Student: What is the target?

Tutor: A bacterial SCP2 domain-containing protein, possibly just one domain of it. The site is a patch of helices and adjoining loops.

Student: Here are the starting sequences.

Target: MTGDCATHLKNLTGGAAMASRIREMMEAMPGAFLPEKAGSNKALIQLALTGDEGGNWVIDVADGQCQVREELVANPDVTVTMDGNDFVALYNNQMNPVSAFMSGKIKVSGNVGMVMQLLNWFDR

Antibody Fv: VH: QVHLQQSGAELLRPGTSVKMSCKASGYTFTDYMIGWTKQRPGHGLEWIGDIVIEYDFINYNEKFKGKATLTADKSSSTAYMQFSSLTSEDSAIYYCARTDYKSPEDYYSDYWGQGTSVTVSS VL: DIILTQDELSNPVTSGESVSISCRSSKSVVDSDGIIFLNWFLQRPGQSPQLLIYLVDKRASGVSDRFSGSGSGTDFTLEISRVKAEDVGVYYCQQIFGNPITFGGGTKLEIK

Tutor: Numbering is sequential along each chain. Binder residues are marked VH or VL, and the rest are the target's. Every structure and outcome here is computed, with no assay behind it.

Student: VH Pro104, in CDR-H3, grazes Met102 and Ser103. Would glutamate in its place make a stronger or weaker candidate?

Tutor: Neither; the predictions are about equal, so the parent sequence stays. Glutamate rests against Ser103 but finds no charged partner.

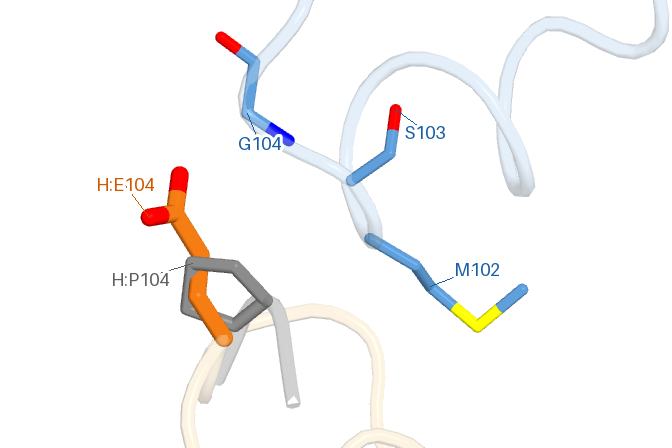
Glutamate in place of VH Pro104 near target Met102, Ser103 and Gly104, with the old side chain gray, the new one orange and target residues blue. Each close-up shows one of several predicted models, with close polar atoms joined by dashes; the description keeps to bonds found in a majority of the models.

Student: VH Phe57, in CDR-H2, packs against Met116. Isoleucine in its place: keep, cut or indifferent?

Tutor: Cut; predicted binding worsens sharply, and no reliable pose emerges. A short, branched side chain probably cannot replace the ring's broad contact with methionine.

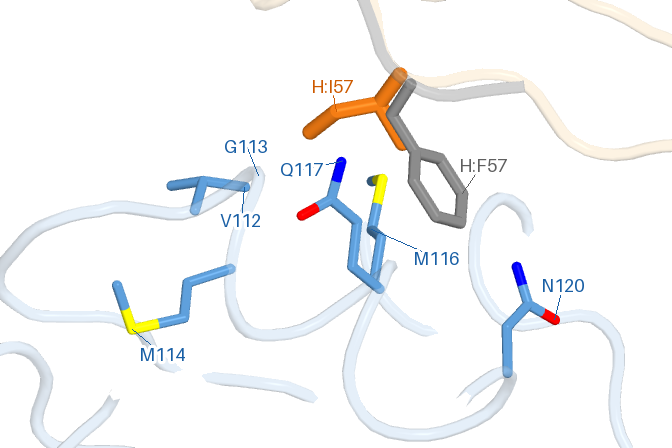
Isoleucine in place of VH Phe57, overlaid on the parent's pose near target Val112, Gly113, Met116 and Asn120.

Student: VL Asp33, in CDR-L1, forms a salt bridge with Lys105. Does asparagine in its place reduce affinity?

Tutor: Yes, greatly, by prediction, and the binder's placement becomes uncertain. Asparagine is similar in shape but neutral, which suggests the charge matters.

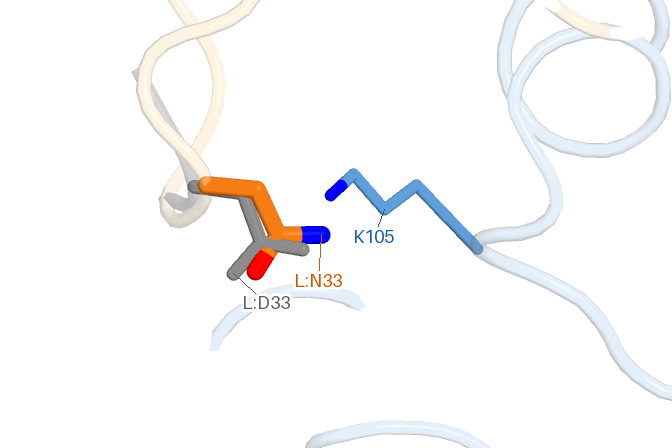
Asparagine in place of VL Asp33, overlaid on the parent's pose near target Lys105.

Student: VL Asn99, in CDR-L3, touches and hydrogen-bonds to Asn93. Does tryptophan in its place leave binding unchanged?

Tutor: No, modelled binding drops steeply, with no dependable pose. The large ring may not fit against this polar loop.

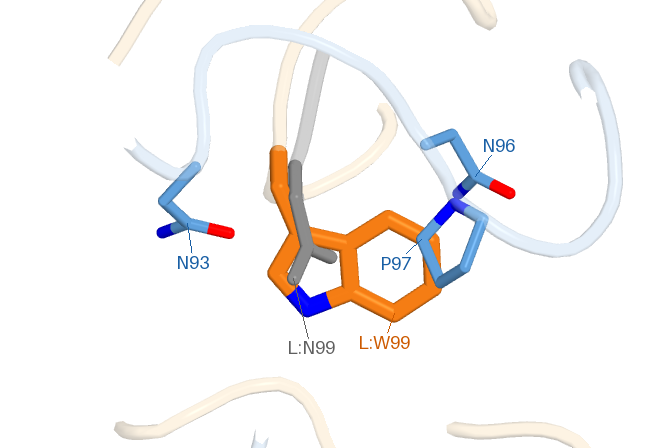
Tryptophan in place of VL Asn99, overlaid on the parent's pose near target Asn93, Asn96 and Pro97.

Student: VH Met33, in CDR-H1, lies against Val98. Would a mutant with tryptophan there bind less well than the parent sequence?

Tutor: Yes, far less well in the prediction, which settles on no clear pose. Flexible methionine can mould itself around valine, whereas rigid tryptophan probably crowds it.

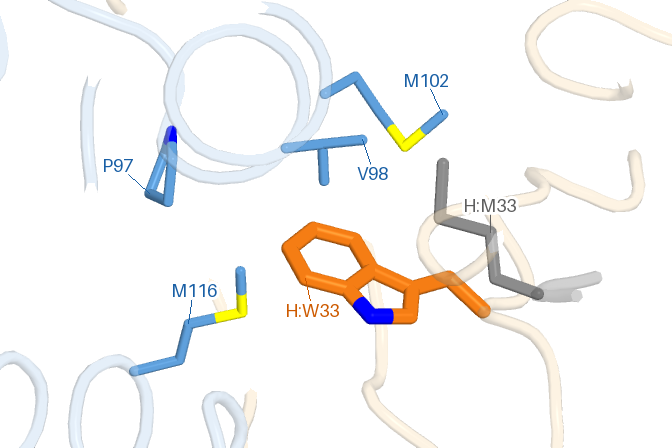
Tryptophan in place of VH Met33, with target Pro97, Val98, Met102 and Met116.

Student: VH Tyr55, in CDR-H2, covers Val112 and Gly113. Is a mutant with glutamate there stronger or weaker?

Tutor: Weaker, it seems, and its pose is uncertain. Glycine leaves a flat spot on the helix that likely suits a ring better than a charge.

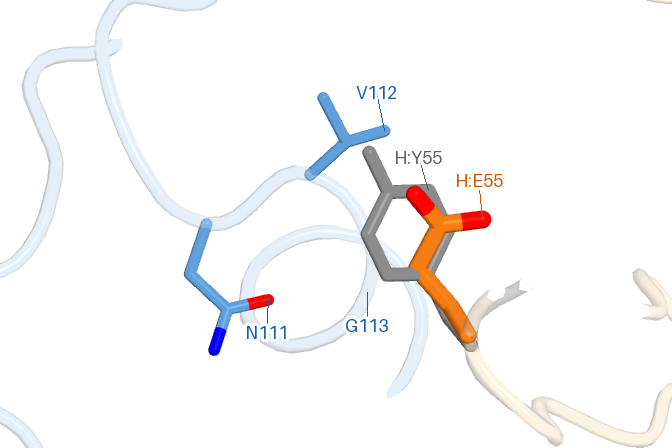
Glutamate in place of VH Tyr55, overlaid on the parent's pose near target Asn111, Val112 and Gly113.

Student: What is your call on tyrosine in place of VL Asp33, the partner of Lys105?

Tutor: Cut; computed binding worsens, though less than with asparagine. There is no trustworthy pose to explain that difference, but both mutations remove the charge.

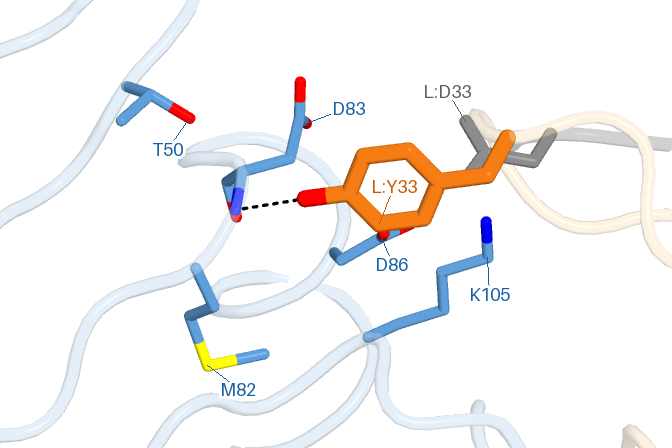
Tyrosine in place of VL Asp33, with target Asp83, Asp86 and Lys105.

Student: VH Tyr108, in CDR-H3, has no steady contact with the target. Does glycine in its place reduce affinity?

Tutor: No, it raises predicted affinity greatly, and this mutant becomes the parent sequence. Glycine makes no steady contact either, so its contacts don't explain the gain. Perhaps losing the ring lets the loop settle differently.

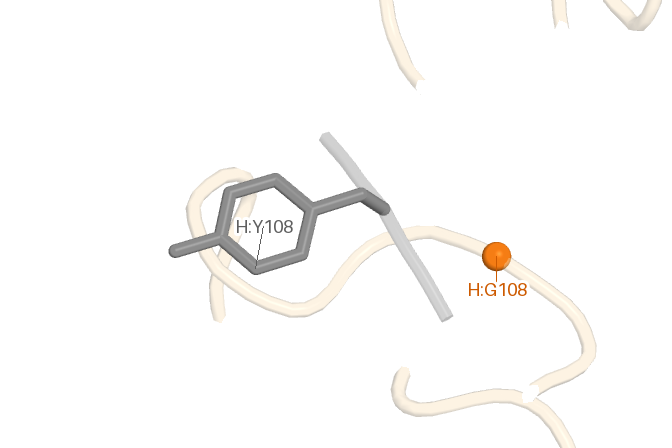
Glycine in place of VH Tyr108, with no target residue close enough to draw.

Student: VL Asp33 still pairs with Lys105 in this parent sequence. Does threonine in its place leave binding unchanged?

Tutor: No, predicted binding falls a long way. Threonine only brushes Ser103, and neighbouring VL Asp31 loses its own salt bridge to Lys105, although VH Val52 gains contact with Met116. The two aspartates may hold the lysine cooperatively.

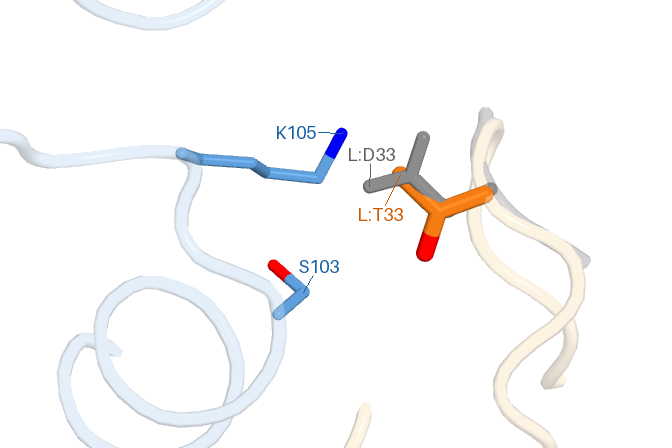
Threonine in place of VL Asp33, with target Ser103 and Lys105.

Student: VL Asp31 both packs against Lys105 and pairs with its charge. With serine in its place, would the mutant bind less well?

Tutor: Yes, it is expected to bind much less well. Serine hardly reaches Lys105, and apparently one aspartate is not enough.

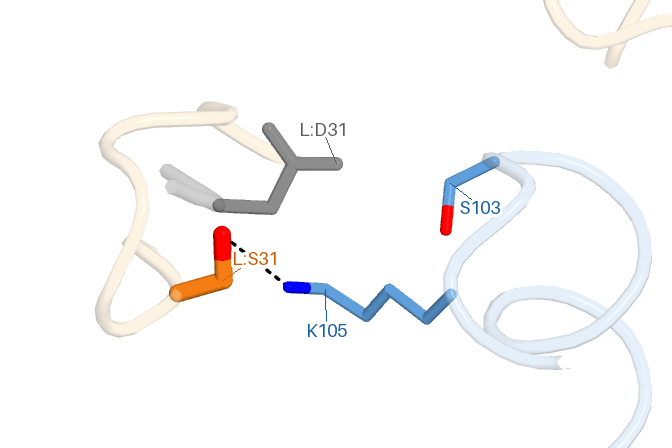
Serine in place of VL Asp31, with target Ser103 and Lys105.

Student: VL Asn99 now rests against Asn96. Would serine in its place be stronger or weaker?

Tutor: Weaker, the prediction says. Serine only skims the stretch from Asn93 to Asn96. Taken with tryptophan, this suggests a medium-sized side chain fits best.

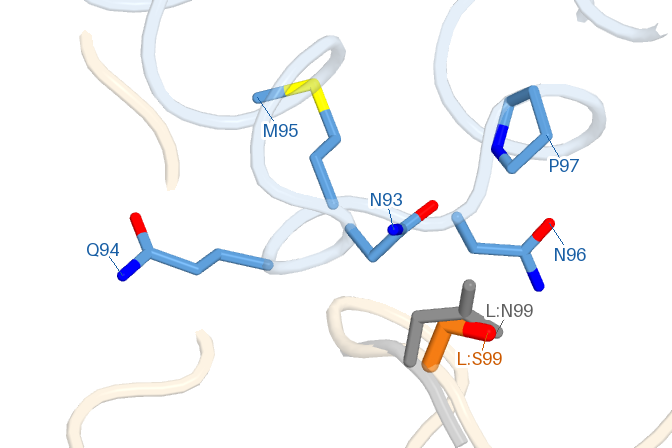
Serine in place of VL Asn99, with target Asn93 through Pro97.

Student: VL Ser32 began with a hydrogen bond to Asp86 and now just grazes Lys105. Keep or cut tyrosine in its place?

Tutor: Cut; modelled binding is far worse, with no convincing pose. A bulky ring between the two aspartates might disturb their hold on the lysine.

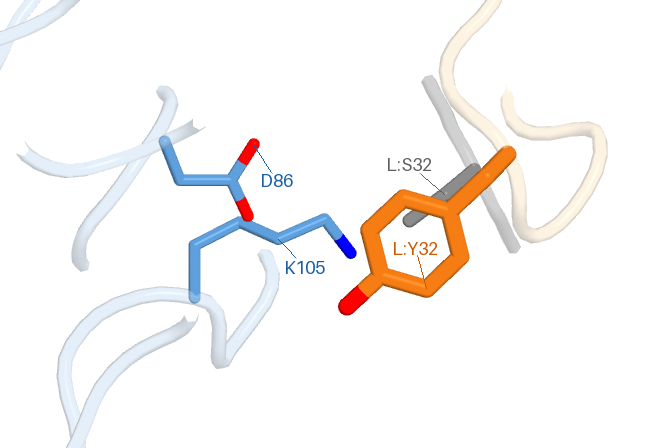
Tyrosine in place of VL Ser32, overlaid on the parent's pose near target Asp86 and Lys105.

Student: VH Phe57 now touches Pro97, Met116 and Asn120. Does leucine in its place reduce affinity?

Tutor: Yes, predicted affinity drops heavily. Leucine keeps Met116 and reaches Leu119, but gives up Pro97 and Asn120. As with isoleucine, being hydrophobic seems insufficient without the ring's flat span.

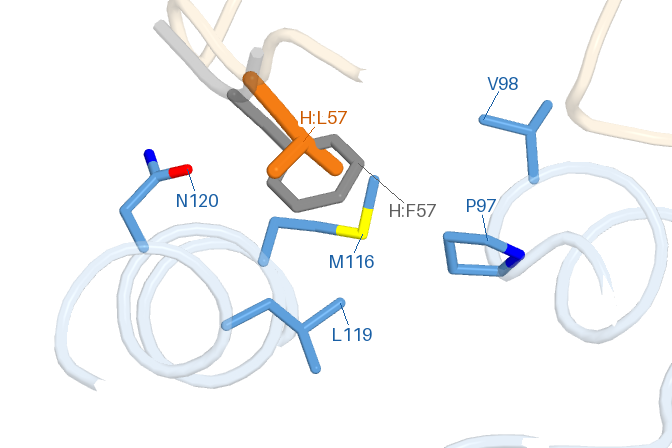
Leucine in place of VH Phe57, with target Pro97, Met116, Leu119 and Asn120.

Student: Does tyrosine in place of VL Asp31, with its salt bridge to Lys105, leave binding unchanged?

Tutor: No, computed binding goes down, though less than with serine. Tyrosine packs against Met95, Ala100, Ser103 and Lys105, and hydrogen-bonds to Ser99 and the backbone of Ala100. Those contacts seem to repay only part of the lost charge pairing.

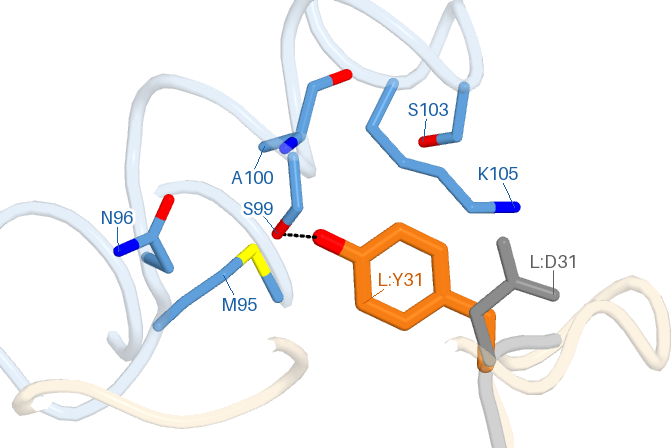
Tyrosine in place of VL Asp31, with target Met95, Ser99, Ala100, Ser103 and Lys105.

Student: VH Pro104 now only brushes Met102. Would a mutant with valine there bind less well than the parent sequence?

Tutor: No, it is predicted to bind better, and it becomes the parent sequence. Valine packs against Met102 and Ser103, and its backbone hydrogen-bonds to that of Met102. Unlike proline, it has a backbone NH to offer. So does glutamate, which gave no gain in the earlier parent, so valine's compact nonpolar side chain probably matters too.

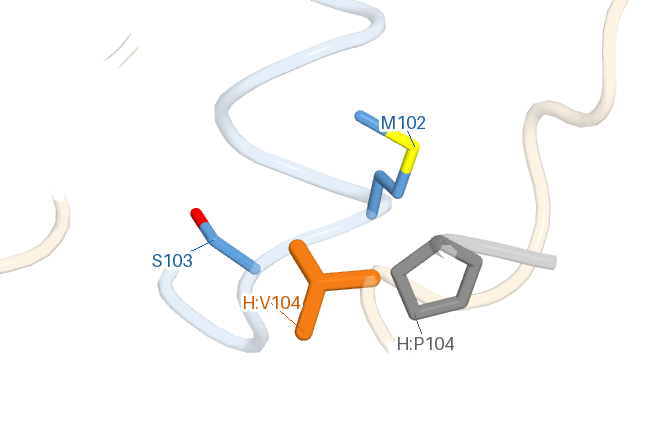
Valine in place of VH Pro104, with target Met102 and Ser103.

Student: VH Lys102, in CDR-H3, lightly touches Phe101 and Met102. Is arginine in its place stronger or weaker?

Tutor: Neither; it seems equivalent, so lysine stays. Arginine keeps the positive charge and only grazes Met102, so probably little changes at the interface.

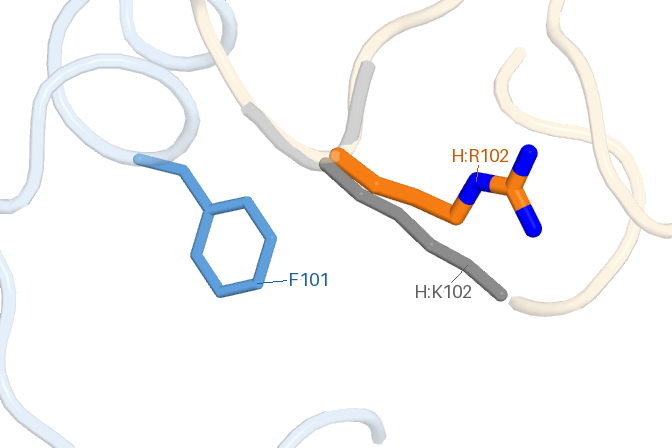
Arginine in place of VH Lys102, with target Phe101.

Student: Which design is best overall?

Tutor: The one with glycine in place of VH Tyr108 and valine in place of VH Pro104. Its predicted binding is far better than the starting design's, and its modelled interface is confident.

Final sequence: VH: QVHLQQSGAELLRPGTSVKMSCKASGYTFTDYMIGWTKQRPGHGLEWIGDIVIEYDFINYNEKFKGKATLTADKSSSTAYMQFSSLTSEDSAIYYCARTDYKSVEDYGSDYWGQGTSVTVSS VL: DIILTQDELSNPVTSGESVSISCRSSKSVVDSDGIIFLNWFLQRPGQSPQLLIYLVDKRASGVSDRFSGSGSGTDFTLEISRVKAEDVGVYYCQQIFGNPITFGGGTKLEIK

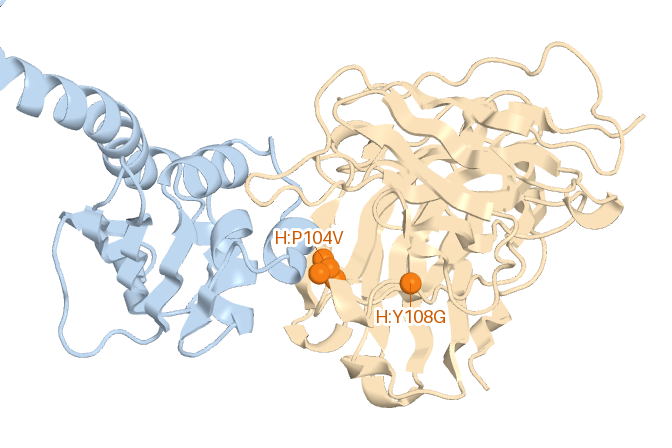
The final complex, with the target pale blue, the binder pale orange and the side chains that differ from the start as orange spheres.

Student: So what does this target want from a binder?

Tutor: The predictions favor two aspartates, VL Asp31 and VL Asp33, facing Lys105, with small VL Ser32 between them. They favor aromatic rings at VH Tyr55, over Val112 and Gly113, and at VH Phe57, across Pro97, Met116 and Asn120. Flexible VH Met33 suits Val98, and medium-sized, polar VL Asn99 suits the loop around Asn96. In CDR-H3, they favor compact VH Val104 against Met102 and Ser103, with VH Gly108 off the interface.

VH Tyr101, VH Tyr107 and VL Phe37 add packing in the model, and VL Ile96 and VL Phe97 add backbone hydrogen bonds, but these positions are untested. The predictions advise against neutralizing either aspartate, trading the CDR-H2 rings for aliphatic or charged side chains, shrinking VL Asn99, or putting large rings in place of VH Met33, VL Ser32 or VL Asn99.